Side-chain requirements at an antibody interface with the protease Prp

The site on Prp, the ribosomal processing cysteine protease of Bacillota, poses a mixed chemical problem. Its helices and strands present aliphatic side chains alongside several aspartates, an arginine and a lysine, so a binder must cover nonpolar surface while accommodating charges of both signs. All structures and outcomes described here are computed predictions, not laboratory measurements.

Target sequence: MTKVEFFQDKKSNILGYIIDGHTGYDEYGKDIVCAAVSVLAQTGVISLQRNLKLENLTCVIKDGYIQVELPKKINDDDFKNAQIVLKTVLVGIESIMESYSGYITLKYREV

Starting antibody Fv: VH: QVQLVQSGAEVKKPGSSVKVSCKASGGFFLFSIISWVRQAPGQGLEWMGGIILVLRKPNYAQKFQGRVTITADESTSTAYMELSSLRSEDTAVYYCARQFIFPRRGSFWGQGTLVTVSS VL: DIQMTQSPSSLSASVGDRVTITCRASQSVESSLNWYQQKPGKAPKLLIYAASKLASGVPSRFSGSGSGTDFTLTISSLQPEDFATYYCQQTYGNPHTFGQGTKVEIK

Co-folded model of the target and the binder:
Amino acid sequence: MTKVEFFQDKKSNILGYIIDGHTGYDEYGKDIVCAAVSVLAQTGVISLQRNLKLENLTCVIKDGYIQVELPKKINDDDFKNAQIVLKTVLVGIESIMESYSGYITLKYREV
Amino acid sequence: QVQLVQSGAEVKKPGSSVKVSCKASGGFFLFSIISWVRQAPGQGLEWMGGIILVLRKPNYAQKFQGRVTITADESTSTAYMELSSLRSEDTAVYYCARQFIFPRRGSFWGQGTLVTVSS
Amino acid sequence: DIQMTQSPSSLSASVGDRVTITCRASQSVESSLNWYQQKPGKAPKLLIYAASKLASGVPSRFSGSGSGTDFTLTISSLQPEDFATYYCQQTYGNPHTFGQGTKVEIK
């Protein structure tokens, strides 16, 4: 079971996400879910870091774990663009869950 | 189908540098962590450092800090490890290893590159 | 540096035996521990990651257990192809240190 958690502010803007854990053993389902989640989450990091060039982005990447958080001080244009990126990752996760609901848990945390 | 092919063996003099290449195939190179591990003759494994390709962020063991540089060329799917100021104690087989953050198969290793440092 | 101590340094066992190898960290590494198998002249092969999770394509006779400082690799029924040296590695702290290795010989 892959755990996906998005961080939100009081206005439901997305401030980051954590992808944690590892799916159970299932050769066909595990492969598709693992690849899809991994590519989505890492593409989000690439877009924030390389396309938007956010300098103080918090990123932790290790075995079975991806964490990204927006910098606390961020200008309005970068924040708006980051919302597009982060919501795109969320839409992707939700789309995977439609076909593979038993492999992903999705939670939100207000911070 | 995931393969790592390293550059060939090298003989070096003390004080010189060596740059070992590690060409990856299969999977998306960008979504990899590439690690470098060496093994002196008859000895165990020693982690030297690695690079998280998504972040373009190298990380080095303190023992090698200042002597090792780990880089990657995304266009050729090739990682590099350069070790400078070589000493006889640096004689070893140097391995690159590739892993994905959500590993299906764990990690994949190159064939190793023997670097011999002799006067 | 986090030191990883393996026991025993070597062992001899018969086909079918249950073999256990231990690895002790000098401080907690939580579950950030890998086990590798290395045969002579070959690169290491990952067996176990995250202390207890079986890597893809690894036979189920291999298992890992432990957390914190004490870890065990178990081979439930030793096979002739299991002749190798086994290494633990922690990935909790820099550097990602390996244990000194355990050589398993088949009688």

Antibody residues are marked HC (heavy chain) or LC (light chain), and unmarked residues belong to Prp. Numbering is sequential along each chain. Each design is made from, and compared with, the current lead.

The first design substitutes V to A at HC position 54, in CDR-H2, and by the model's reckoning is a stronger binder than the starting antibody. Valine rests against Q42, V45 and I61, whereas alanine touches I46 and keeps the backbone hydrogen bond to R50. HC F31 also reaches I46, HC I101 reaches K62 and HC F102 reaches D20, suggesting that the smaller side chain lets neighboring loops settle closer. This becomes the current lead.

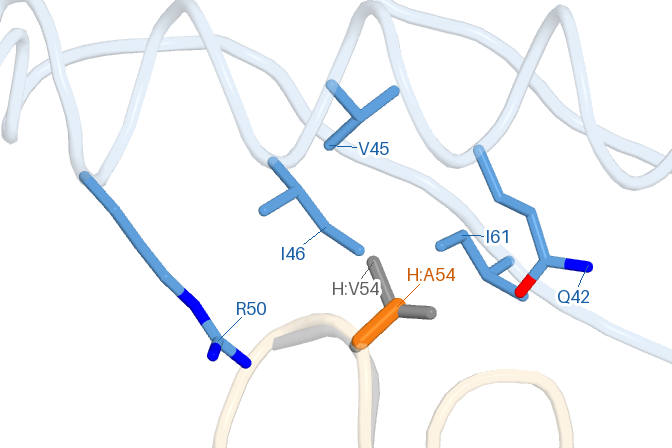
V to A at HC position 54 with Q42, V45, I46, R50 and I61, showing the old side chain in gray, the new in orange and target residues in blue. These views use one predicted model apiece and draw its polar contacts as dashes; the text counts only contacts that most of the models share.

With F to H at HC position 31, in CDR-H1, predicted association is strongly disfavored. Phenylalanine covers V39, Q42 and I46 along one helix face. The variant cannot be placed reliably, so its contacts are unknown, but a smaller, polar ring plausibly suits this largely nonpolar face poorly. The lead is unchanged.

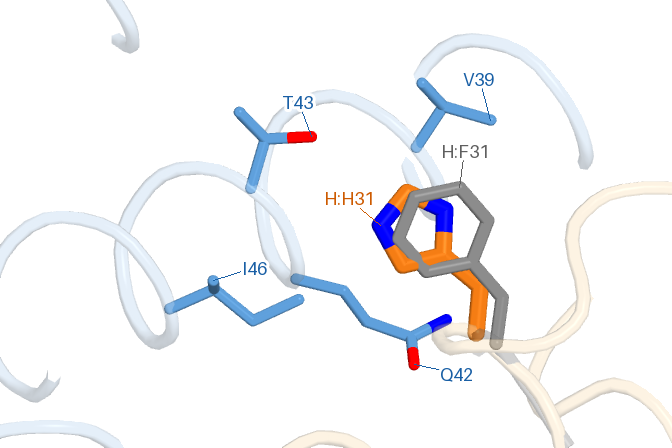
F to H at HC position 31, with V39, Q42, T43 and I46.

Modelled binding after Q to L at HC position 99, in CDR-H3, is on par with the current lead. Glutamine only grazes D63, and leucine makes fuller contact without evident benefit. The substitution is not carried forward.

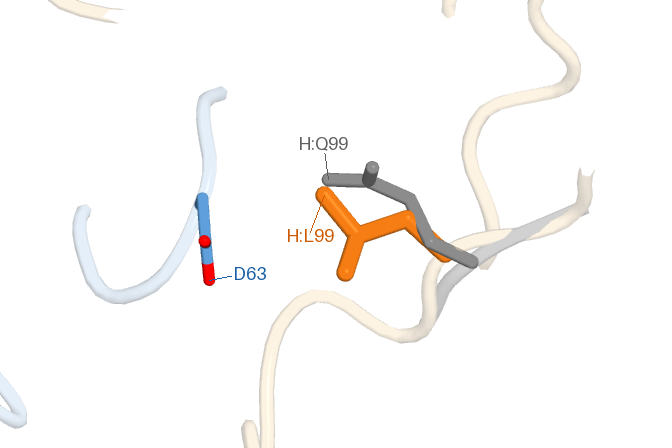
Q to L at HC position 99, with D63.

With L to T at HC position 55, predicted affinity decreases. Leucine spans the strand residues C59 and I61, while the shorter, polar threonine reaches only I61. The HC A54 backbone hydrogen bond to R50 and the HC F102 contact with D20 also disappear, so leucine may help seat the loop. It is retained.

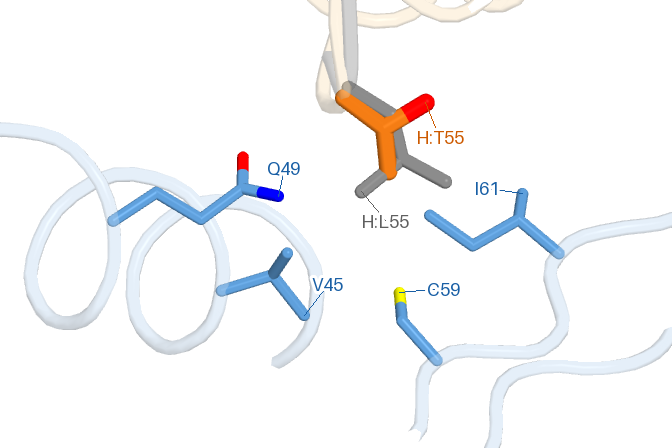
L to T at HC position 55, with V45, Q49, C59 and I61.

With K to R at LC position 53, in CDR-L2, the computed interaction is essentially unaffected. Lysine brushes G24, whereas arginine lies against Y25 and hydrogen-bonds to its backbone. HC F102 meanwhile loses D20, perhaps offsetting the gain. The lead keeps lysine.

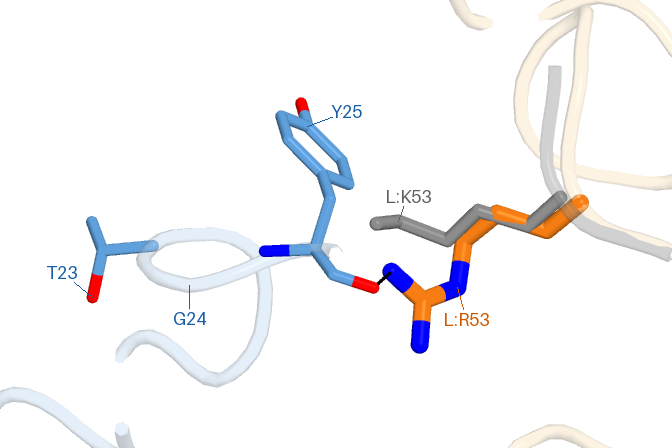
K to R at LC position 53, with T23, G24 and Y25.

Combining L to I at HC position 55 with F to D at HC position 102 gives, in the model, a much weaker binder. In the lead, the leucine contacts C59 and I61, and the phenylalanine nestles among I19, D20, G21, C34, S38, G64 and I66. No dependable structure emerges for the variant complex. Burying a carboxylate in that pocket is probably costly, but the two substitutions cannot be judged separately, and both are dropped.

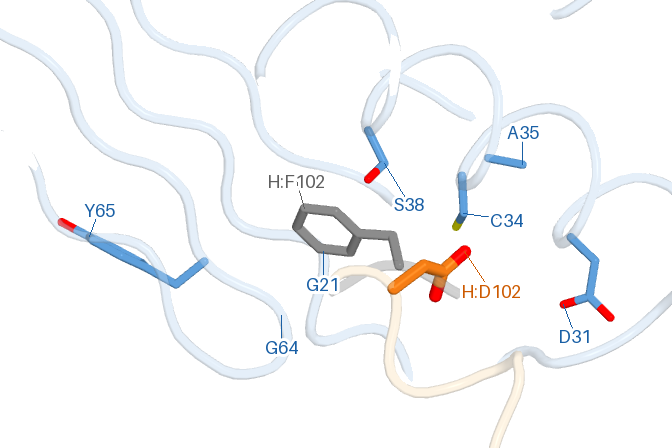
F to D at HC position 102, laid onto the earlier design's pose, with G21, D31, C34, A35, S38, G64 and Y65.

For the design carrying R to Q at HC position 56, predicted association is disfavored. Arginine lies against R50 despite their like charges. Glutamine removes that repulsion but makes no lasting contact. The backbone hydrogen bonds from HC L53 and HC A54 to R50 are lost, as is the HC F102 contact with D20. The arginine, which stays, may hold R50 in position for those bonds.

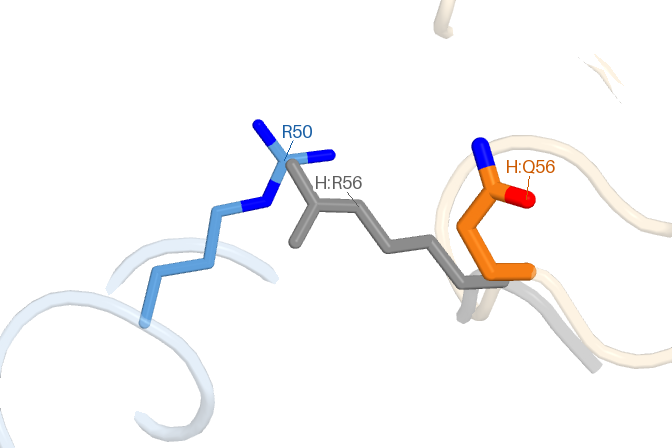
R to Q at HC position 56, with R50.

Computed binding after L to F at HC position 55 is far worse than that of the current lead. The model finds no trustworthy arrangement for this complex. A rigid aromatic ring may be too bulky for the space that leucine fills beside C59 and I61. The lead stands.

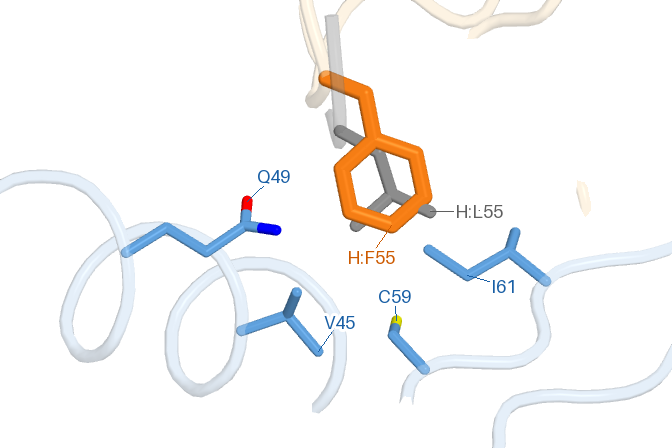
L to F at HC position 55, with V45, Q49, C59 and I61.

With P to L at HC position 103, predicted affinity increases. Proline touches D31 and A35, and leucine only D31, so the gain may arise from releasing proline's constraint on the CDR-H3 backbone. HC Q99 now contacts and hydrogen-bonds to D63, and HC I101 trades its backbone hydrogen bond with G64 for one to S38, although HC F102 loses C34. This design becomes the current lead.

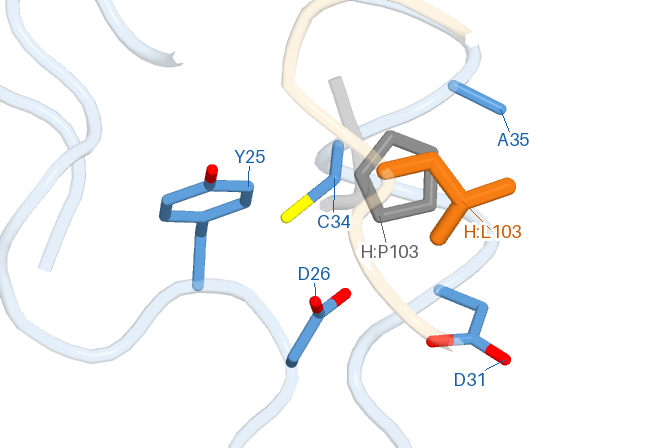
P to L at HC position 103, with Y25, D26, D31, C34 and A35.

When L to P at HC position 103 accompanies R to K at HC position 105, the modelled interaction suffers greatly. Proline contacts A35 in place of D31, and the preceding rearrangement reverses, costing the hydrogen bonds to D63 and S38. Lysine preserves arginine's salt bridge with D31, so the contacts reveal no penalty for it, and its share of the loss is unresolved. Neither substitution is kept.

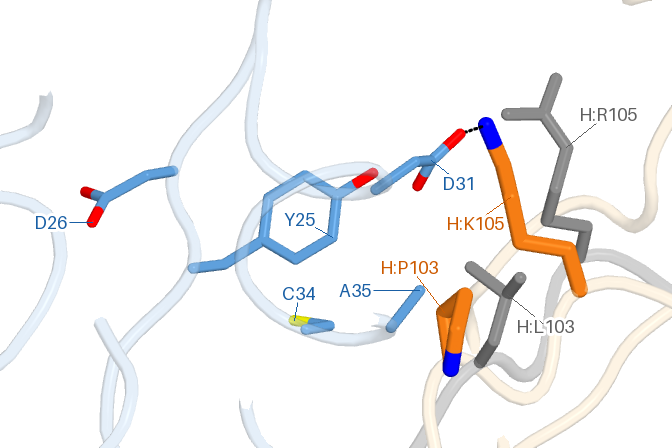
L to P at HC position 103 and R to K at HC position 105, with Y25, D26, D31, C34 and A35.

The design with R to H at HC position 104 is predicted to be about as good a binder as the current lead. Arginine contacts Y25, makes a backbone hydrogen bond to D26 and forms a salt bridge with D63, while histidine merely skims D63. The contacts do not explain why so little changes. Arginine remains.

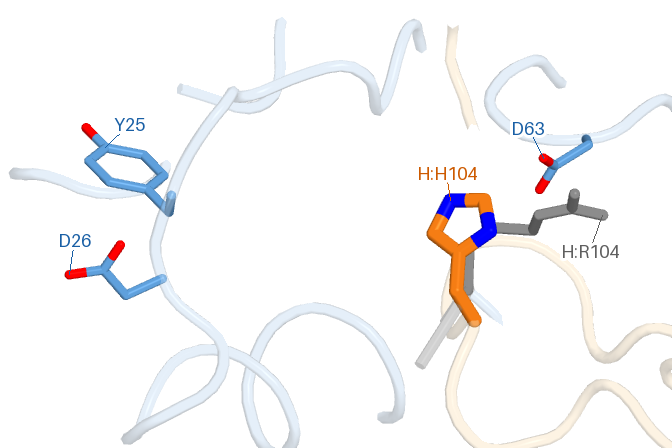
R to H at HC position 104, with Y25, D26 and D63.

For the design pairing Q to L at HC position 99 with H to D at LC position 96, computed association is favored. Leucine still touches D63 but cannot hydrogen-bond to it, a role that LC T91 takes up. HC F102 gains V37, and HC L103 gains C34. Neither residue at LC position 96 contacts Prp consistently, so any effect there is presumably indirect. Leucine alone is neutral in an earlier lead and aspartate is untested alone, so credit goes to the pair, and both enter the current lead.

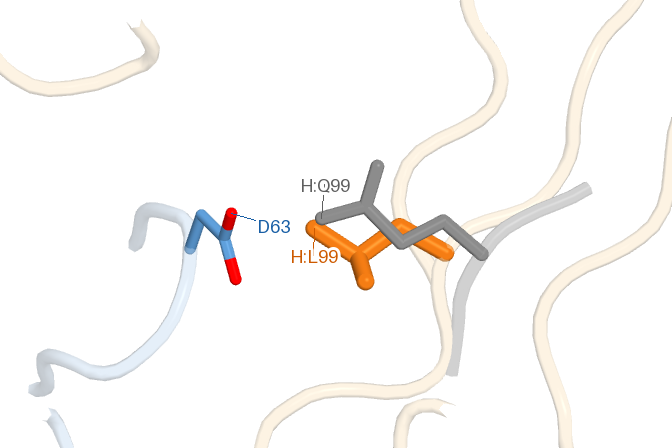
Q to L at HC position 99, with D63.

Predicted binding after R to H at HC position 104, now in this background, is on par with the current lead. A hydrogen bond to D63 replaces the salt bridge, suggesting that a full positive charge is dispensable here. The lead is unchanged.

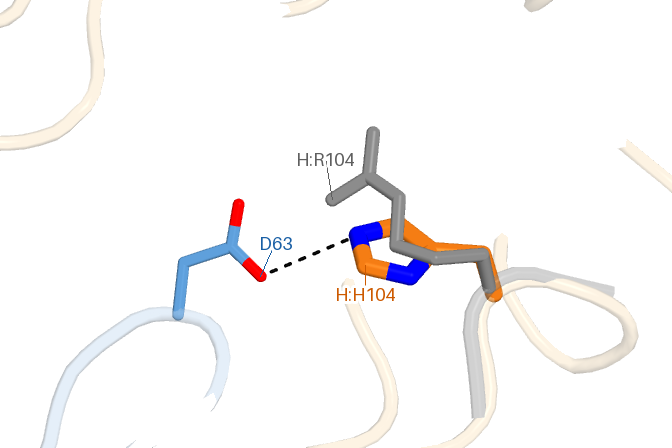
R to H at HC position 104, with D63.

With F to L at HC position 102, expected affinity decreases. Leucine keeps I19, V37, S38, G64 and I66 but misses G21 and Y65. HC R104 gains hydrogen bonds to the G21 and H22 backbones, yet HC I33 loses K62, HC F100 loses A35 and HC L103 loses D31. The larger, flat ring apparently fills the pocket better, and it is retained.

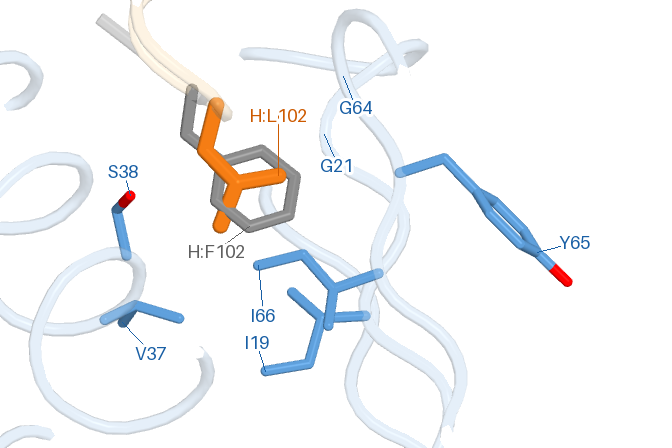
F to L at HC position 102, with I19, G21, V37, S38, G64, Y65 and I66.

With F to G at HC position 31, the predicted interaction suffers severely. The backbone hydrogen bond to Q42 survives, but packing against V39, Q42 and I46 vanishes with the ring. CDR-H3 also loses contacts with D31, A35 and V37, suggesting that this phenylalanine steadies the wider interface. The substitution is discarded.

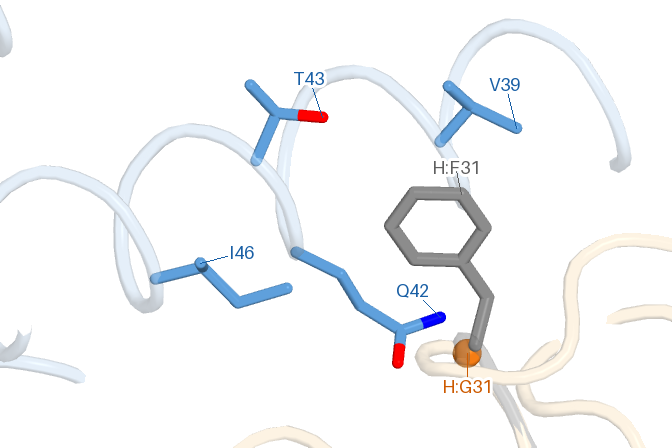
F to G at HC position 31, with V39, Q42, T43 and I46.

The best design overall carries V to A at HC position 54, Q to L at HC position 99, P to L at HC position 103 and H to D at LC position 96. It is predicted to bind far better than the starting antibody, through a confidently modelled interface.

Its sequence: VH: QVQLVQSGAEVKKPGSSVKVSCKASGGFFLFSIISWVRQAPGQGLEWMGGIILALRKPNYAQKFQGRVTITADESTSTAYMELSSLRSEDTAVYYCARLFIFLRRGSFWGQGTLVTVSS VL: DIQMTQSPSSLSASVGDRVTITCRASQSVESSLNWYQQKPGKAPKLLIYAASKLASGVPSRFSGSGSGTDFTLTISSLQPEDFATYYCQQTYGNPDTFGQGTKVEIK

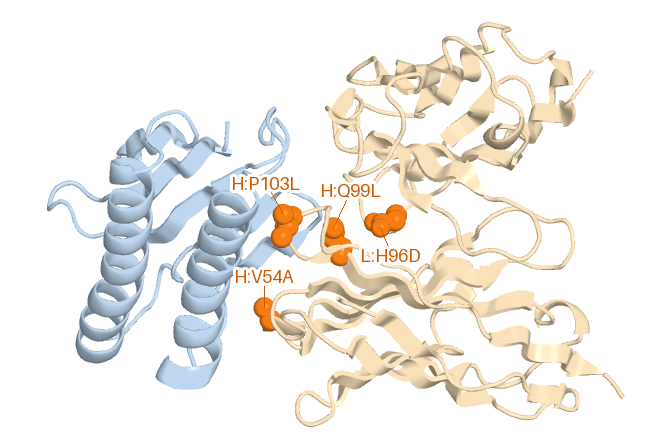
The whole final complex, with Prp in pale blue, the antibody in pale orange and side chains that differ from the start as orange spheres.

Against Prp, the predictions favor three nonpolar anchors: HC F31 on the helix face at V39, Q42 and I46, HC F102 in the pocket around I19, S38 and I66, and HC L55 against C59 and I61. They prefer a small alanine at HC position 54 and arginine at HC position 56, with the loop's backbone bonds to R50 intact. Near D31 and D63, they favor HC L103 over proline, and HC L99 together with LC D96. HC R105 pairs with D31, while HC position 104 tolerates histidine and LC position 53 tolerates arginine. They disfavor shrinking the anchors, making them polar or enlarging HC L55 to an aromatic ring, and they caution against removing HC R56 merely because it sits beside a like charge.